# Substitutions in a minibinder against a DUF309 domain-containing protein

The target is a DUF309 domain-containing protein from Alphaproteobacteria.

Target sequence: MSAEALAMSPAFIAGTDFFENGFFWEAHEVWEAVWMACPPNSAEHRFVQALIQLANAELKLAMDKPHAAMRLCAIAEGHLSEAALSGRKDVLGVSVSWLEGAIGQCRDRATKPARSAL

Starting design, a minibinder: MTYPEKVQARLARLKKLLAKMPPEAREEVVKILIARAKRALAAMGPGADPDDRYFLEASLKFFQEVLVVVKEMVREERARNQ

This is the structural model for those sequences.
Amino acid sequence: MSAEALAMSPAFIAGTDFFENGFFWEAHEVWEAVWMACPPNSAEHRFVQALIQLANAELKLAMDKPHAAMRLCAIAEGHLSEAALSGRKDVLGVSVSWLEGAIGQCRDRATKPARSAL
Amino acid sequence: MTYPEKVQARLARLKKLLAKMPPEAREEVVKILIARAKRALAAMGPGADPDDRYFLEASLKFFQEVLVVVKEMVREERARNQ
């Protein structure tokens, strides 16, 4: 499937909407469908892997599993680095720097102690 | 909030999100979620965690109901726009 068609696909767009609205399992699942349609070893394939692992990390944080979330953020960063090797600033219409920031924010939340009773 | 109220609140949030998609995309997206839940259930072996099975069964039932809602949502929108 072409990069333009993937970027405009309902599954890809829905994944972004789900992610931004806290539906992390749903984002993970529809982005996996996109990932299966990506050309193997493409920047798109690796970029969508990074999105998938970010959604998974956010899900683990929501489940109060910060160690798992941190490991998933590291995996997401690795995939993103591979996607960015060509020097592209955007993949599938999404900014590499935005995804770097989103992964970093997730990791930062995973390292913070729970608010006291708190 | 009670469990039924939490489910209804989640459904309401999801309906709003789906309504922002083009009508033809809503059904496609929900069908992807249904298919993936079914595949995960079919792949479960006898040693699978019962909580994981329960989650997937509940999710499948939920999104099958969402599919009905999406089809009605589109039908009503088309009737208003005729």

The structures and the binding outcomes reported here are all computed, not measured, and any of them may be mistaken.

## 1. A25->Q

With A25->Q installed in the starting design, which serves as the first working design, the binder is predicted to be inferior. The working design keeps A25. This residue sits on the binder's helix 2, where the alanine rests against the target's P10. Q25 still touches P10. Elsewhere, the binder's K20 gains a salt bridge with the target's D17, while the binder's I32 loses its contact with V30. A likely reason for the decline is size: a long polar side chain may fit less comfortably than a small one beside a proline.

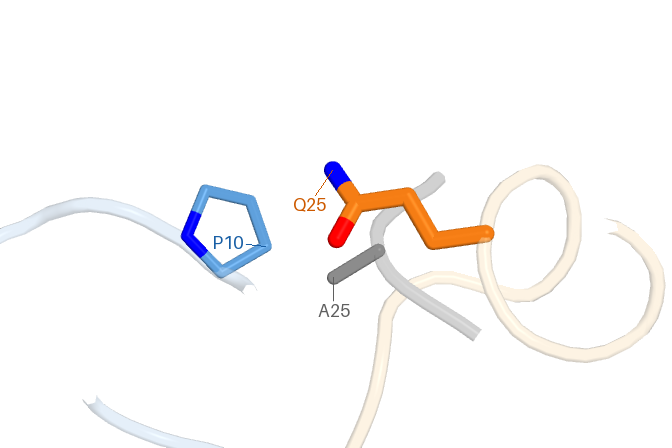
The A25->Q substitution beside target residue P10, with the old side chain in gray, the new one in orange and the target in blue. Each close-up shows one of several predicted models, with close polar atoms joined by dashes; the text counts only contacts that most of the models share.

## 2. A25->S with D49->S

Change: A25->S on helix 2 and D49->S in a loop, made together. Predicted effect on the binder's hold on the target: tighter. Both substitutions are carried forward. S25 keeps the alanine's contact with the target's P10, adding a small hydroxyl group without much bulk. Position 49 has no steady contact with the target before or after the change. The binder's M21 also comes to rest against the target's F18. Because the two substitutions arrive together, the gain cannot be assigned to either one, and the contacts alone do not settle the matter.

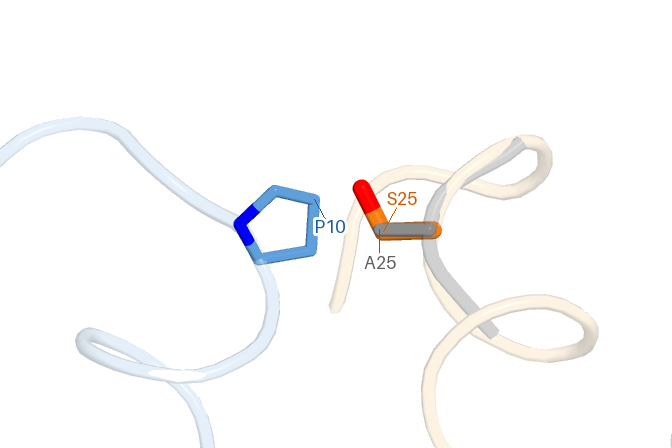
The A25->S substitution beside target residue P10.

## 3. R13->I

Against the target, the R13->I variant is predicted to perform worse than the working design, which therefore retains R13. On helix 1, R13 lies against the target's F23 and its side chain hydrogen-bonds to the backbone of N21. I13 keeps the contact with F23 but, having no polar group on its side chain, cannot make that hydrogen bond. Two neighboring contacts also disappear: the binder's L17 with D17, and its M21 with F18. The lost hydrogen bond probably contributes to the decline.

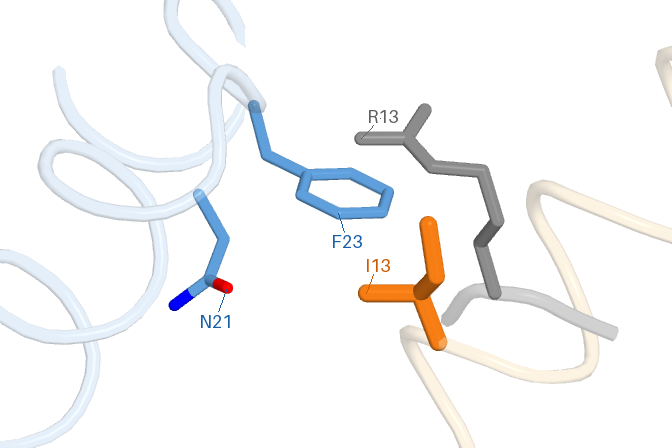
The R13->I substitution near target residues N21 and F23.

## 4. R10->S

R10->S, when placed in the working design, is predicted to shift binding unfavorably, and by a large margin. The substitution is not kept. R10, on helix 1, lies against the target's F23 and forms a salt bridge with the target's E26. Serine is short and uncharged, so the salt bridge is gone and only a faint contact with F23 remains. The binder's M21 also loses its contact with F18. The missing positive charge opposite an acidic residue is a plausible main cause.

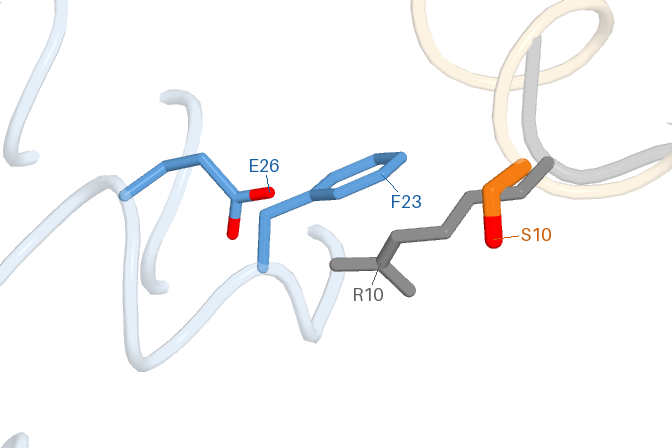
The R10->S substitution near target residues F23 and E26.

## 5. R10->M

For the R10->M variant, the predicted binding affinity declines sharply, and R10 stays in the working design. Methionine is much longer than serine and is hydrophobic, so it might be expected to preserve the contact with the target's F23. In the model it hardly reaches that ring, and it cannot form the salt bridge with E26. The contact between the binder's M21 and the target's F18 is lost here as well. Since a short polar residue and a longer nonpolar one both fare badly at this position, the arginine's charge appears to matter more than side-chain length alone.

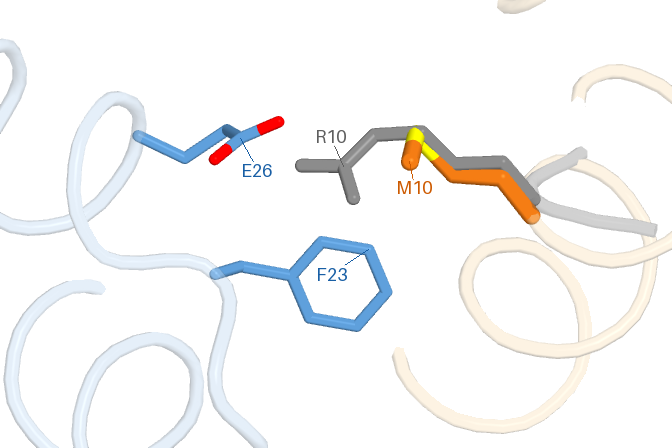
The R10->M substitution near target residues F23 and E26.

## 6. F63->L

With F63->L installed, the binder is predicted to be inferior, and the working design keeps its phenylalanine. F63 is on helix 3, where its ring lies against the target's W25 and E26. L63 retains the contact with W25 but loses the one with E26. Leucine is still hydrophobic, so the change is one of shape and aromaticity more than polarity. The smaller, non-aromatic side chain probably covers the tryptophan less well.

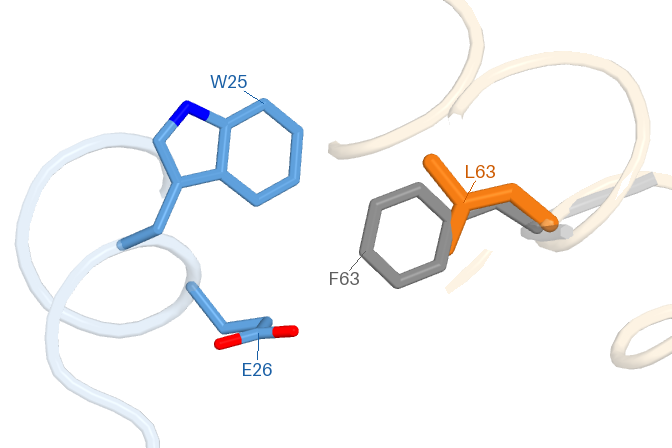
The F63->L substitution near target residues W25 and E26.

## 7. L33->K

Change: L33->K, on helix 2. Predicted effect on the binder's hold on the target: much looser. L33 remains in the working design. The leucine sits among the target's F18, E26 and V30, a largely greasy setting with one acidic member. The variant's placement on the target is not predicted with confidence, so no new contacts can be described for K33. The likeliest explanation is that a charged side chain is poorly suited to a spot where leucine meets F18 and V30, even with E26 nearby.

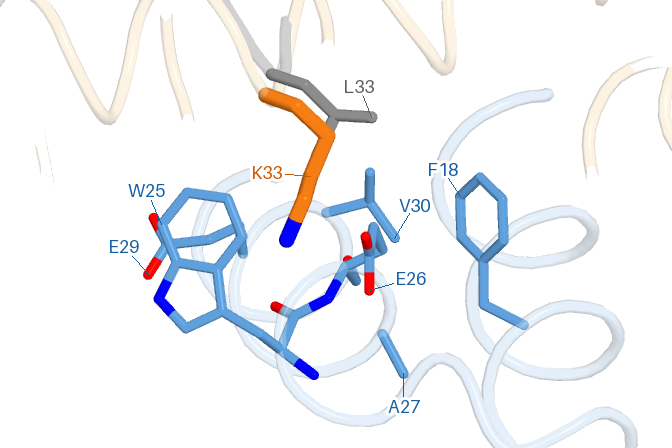
The L33->K variant laid onto the earlier design's pose, with target residues F18, W25, E26, A27, E29 and V30.

## 8. R13->N with L18->Y

Against the target, the variant carrying R13->N and L18->Y is predicted to perform worse than the working design, so neither substitution is adopted. Both positions are on helix 1. N13 still touches the target's F23 but loses the arginine's hydrogen bond to the backbone of N21. Y18 makes a firmer contact with F18 than L18 does. Around them, the binder's M21 and L33 both lose their contacts with F18. The larger tyrosine may be displacing these neighbors, but the pair was made together and the decline cannot be divided between them.

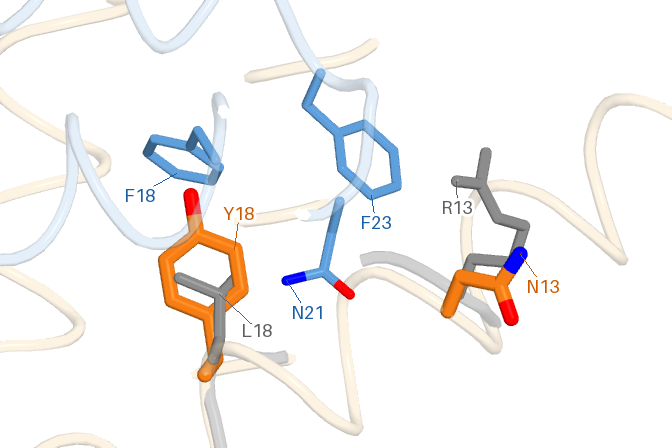
The R13->N and L18->Y substitutions near target residues F18, N21 and F23.

## 9. A37->M with F55->L

A37->M and F55->L, placed together in the working design, are predicted to shift binding unfavorably. Neither is carried forward. On helix 2, A37 only grazes the target's W25, whereas M37 rests firmly against it. On helix 3, the reverse happens: F55 lies against W25, and L55 has no steady contact with the target. The binder's L33 also gains a contact with E29. In effect, one hydrophobic contact with W25 replaces another. An aromatic ring may suit the tryptophan better than a flexible methionine, though this paired variant cannot show which substitution is responsible.

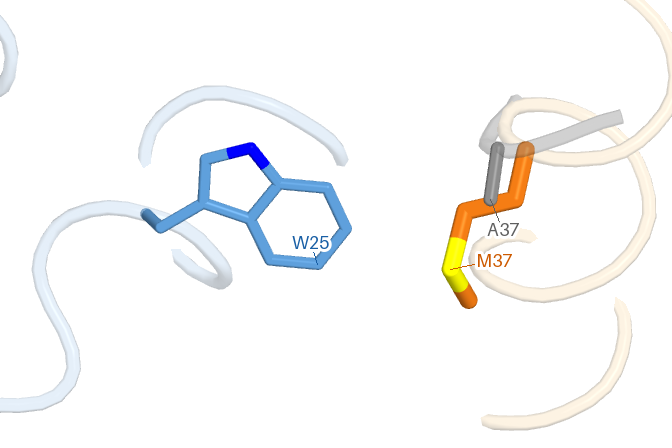
The A37->M substitution beside target residue W25.

## 10. L14->K with L33->N

For the variant carrying L14->K and L33->N, the predicted binding affinity declines sharply, and both leucines stay. L14, on helix 1, lies against the target's F18 and F23; L33, on helix 2, lies against F18, E26 and V30. The variant's position on the target is uncertain in the model, so contacts for K14 and N33 cannot be given. Both substitutions put polar groups where leucines face the target's F18, which is a probable cause of the loss. Their separate shares remain unknown.

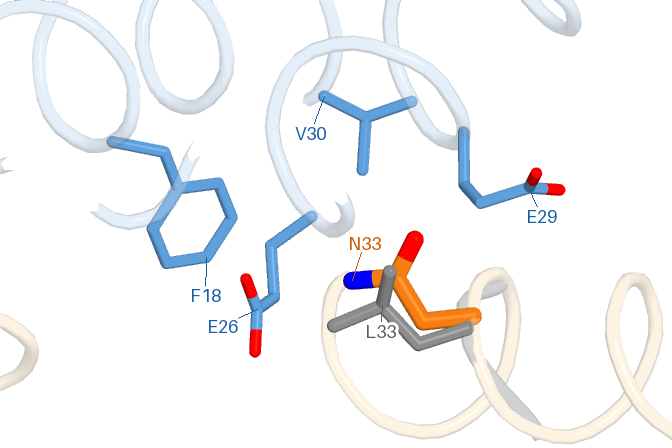
The L33->N substitution, with the variant laid onto the earlier design's pose, and target residues F18, E26, E29 and V30.

## 11. L33->R

With L33->R installed, the binder is predicted to be far inferior, and L33 is again retained. The leucine's contacts with the target's F18, E26 and V30 are the ones at stake. As with lysine here, the model does not place the variant reliably, so it is unclear what R33 would touch. Arginine could in principle pair with an acidic residue such as E26, but any such benefit does not show in the prediction. The cost of putting charge in a mainly hydrophobic spot probably outweighs it.

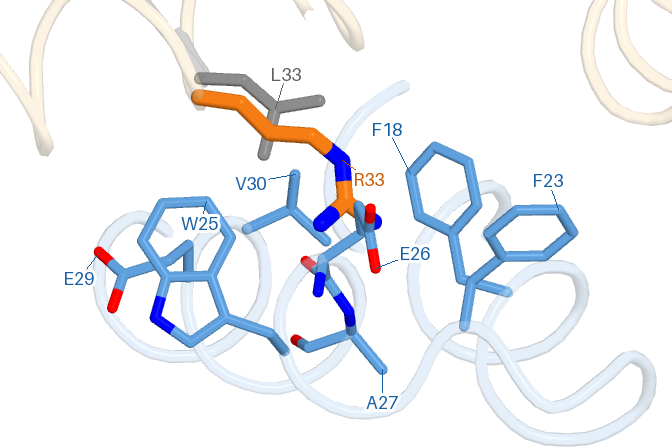
The L33->R variant laid onto the earlier design's pose, with target residues F18, F23, W25, E26, A27, E29 and V30.

## 12. S25->Y

Change: S25->Y, on helix 2. Predicted effect on the binder's hold on the target: looser. The working design keeps S25. The tyrosine maintains the contact with the target's P10, and its side chain adds a hydrogen bond to the backbone of M8. These contacts alone would suggest a gain, so they do not account for the result. Bulk is a possible reason: glutamine, also larger than serine, was predicted to be unfavorable at this position too.

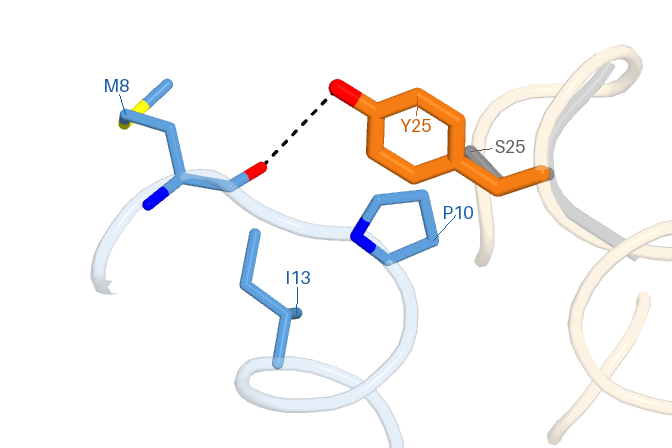
The S25->Y substitution near target residues M8, P10 and I13.

## 13. R36->L

Against the target, the R36->L variant is predicted to perform far worse than the working design, which keeps its arginine. On helix 2, R36 lies against the target's E29 and E32, forms salt bridges with both, and hydrogen-bonds to the backbone of E29. L36 retains only a contact with E29. The binder's M21 also loses its contact with F18. Leucine offers no charge to two acidic residues, and this is the most likely reason for the large decline.

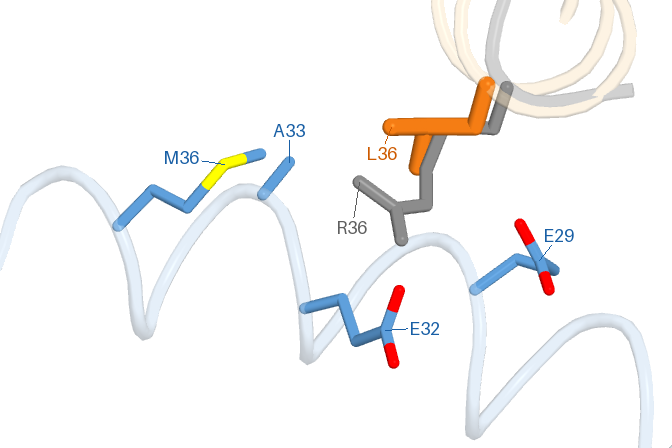
The R36->L substitution near target residues E29, E32, A33 and M36.

## 14. A40->H

A40->H, when placed in the working design, is predicted to shift binding favorably, and by a large margin. H40 is carried forward. The alanine, on helix 2, has no steady contact with the target. The histidine lies against the target's E29 and forms a hydrogen bond with it. A polar side chain long enough to reach an acidic residue probably explains much of the gain, since the substitution was made alone and adds contact where there was none.

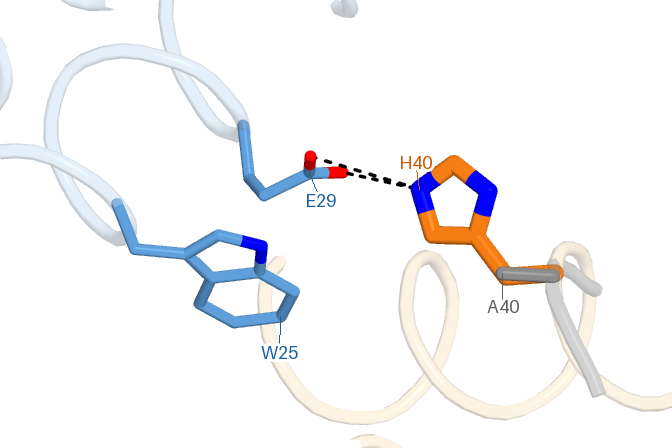
The A40->H substitution near target residues W25 and E29.

## 15. A19->D

For the A19->D variant, the predicted binding affinity improves, and D19 joins the working design. Position 19, on helix 1, has no steady contact with the target as either alanine or aspartate. The differences lie elsewhere. The binder's L14 gains a contact with E26, and its L56 gains one with W25. Meanwhile, R13 loses its hydrogen bond to the backbone of N21, M21 loses A14, and F63 loses E26. This mixture of gains and losses does not clearly explain the improvement.

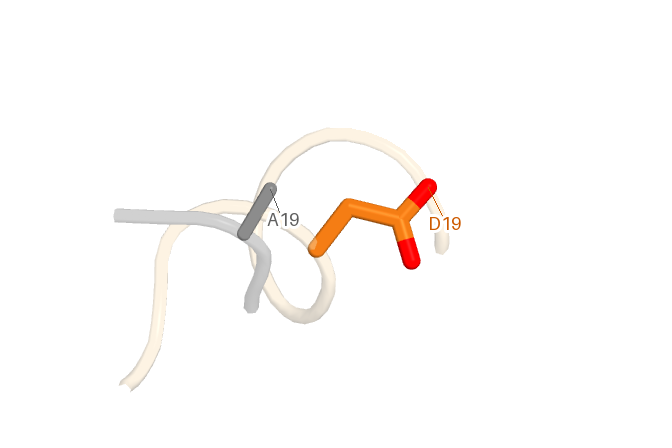
The A19->D substitution, with no target residue close enough to be drawn.

## 16. E28->R with F55->T

With E28->R and F55->T installed, the binder is predicted to be roughly equivalent to the working design, which is left unchanged. On helix 2, R28 keeps the contact that E28 makes with the target's P10, despite the reversal of charge. On helix 3, T55 loses the phenylalanine's contact with W25. The binder's M21, however, regains contacts with A14 and F18. These changes may offset one another, but the paired variant cannot show whether either substitution is neutral alone.

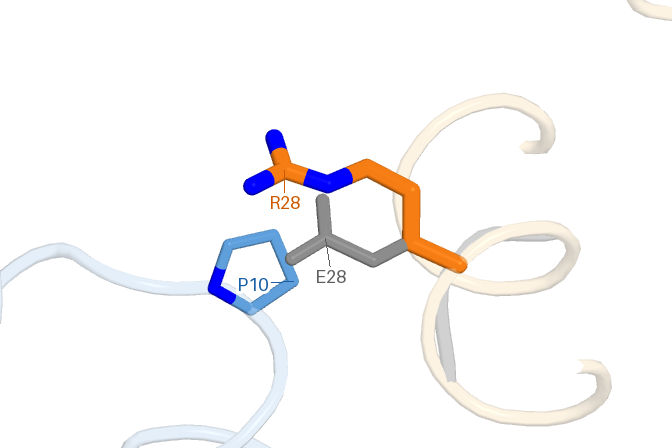
The E28->R substitution beside target residue P10.

## Final design

The best design is the one reached with A19->D. It differs from the start by A19->D, A25->S, A40->H and D49->S, and it is predicted to bind far better than the starting design.

Final sequence: MTYPEKVQARLARLKKLLDKMPPESREEVVKILIARAKRHLAAMGPGASPDDRYFLEASLKFFQEVLVVVKEMVREERARNQ

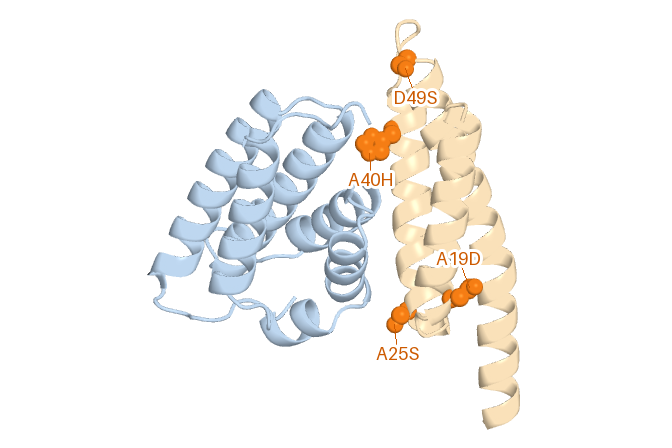
The whole final complex, with the target in pale blue, the binder in pale orange and the side chains that differ from the start shown as orange spheres.

## What this target wants from a binder

The predictions favor a binder that pairs positive charge with the target's acidic residues and keeps hydrophobic side chains against its greasy ones. R10 faces E26, and R36 faces E29 and E32; every uncharged replacement tried at these positions is predicted to be much worse. Position 40 favors a side chain that can hydrogen-bond to E29, as histidine does.

Position 33 calls for a hydrophobic residue beside F18 and V30. Lysine and arginine are each strongly disfavored there, and asparagine fails in a pair with L14->K. L14, L17 and V29 also line the area around F18, but none was tested alone, so keeping them hydrophobic is a cautious inference.

Near W25, phenylalanine is favored over leucine at position 63. Position 55 is less certain: its phenylalanine touches W25, yet losing that contact coincides with a decline in one pair and no clear change in another.

Beside P10, position 25 seems to want a small residue, as glutamine and tyrosine are both disfavored. Serine's own benefit is unproven because it arrived with D49->S. R13 is favored over isoleucine, but its hydrogen bond to N21 does not look essential, since the final design lacks it. D19 is favored for reasons the contacts do not reveal.

The main things to avoid are charge at position 33, loss of the arginines at 10 and 36, and bulk at 25.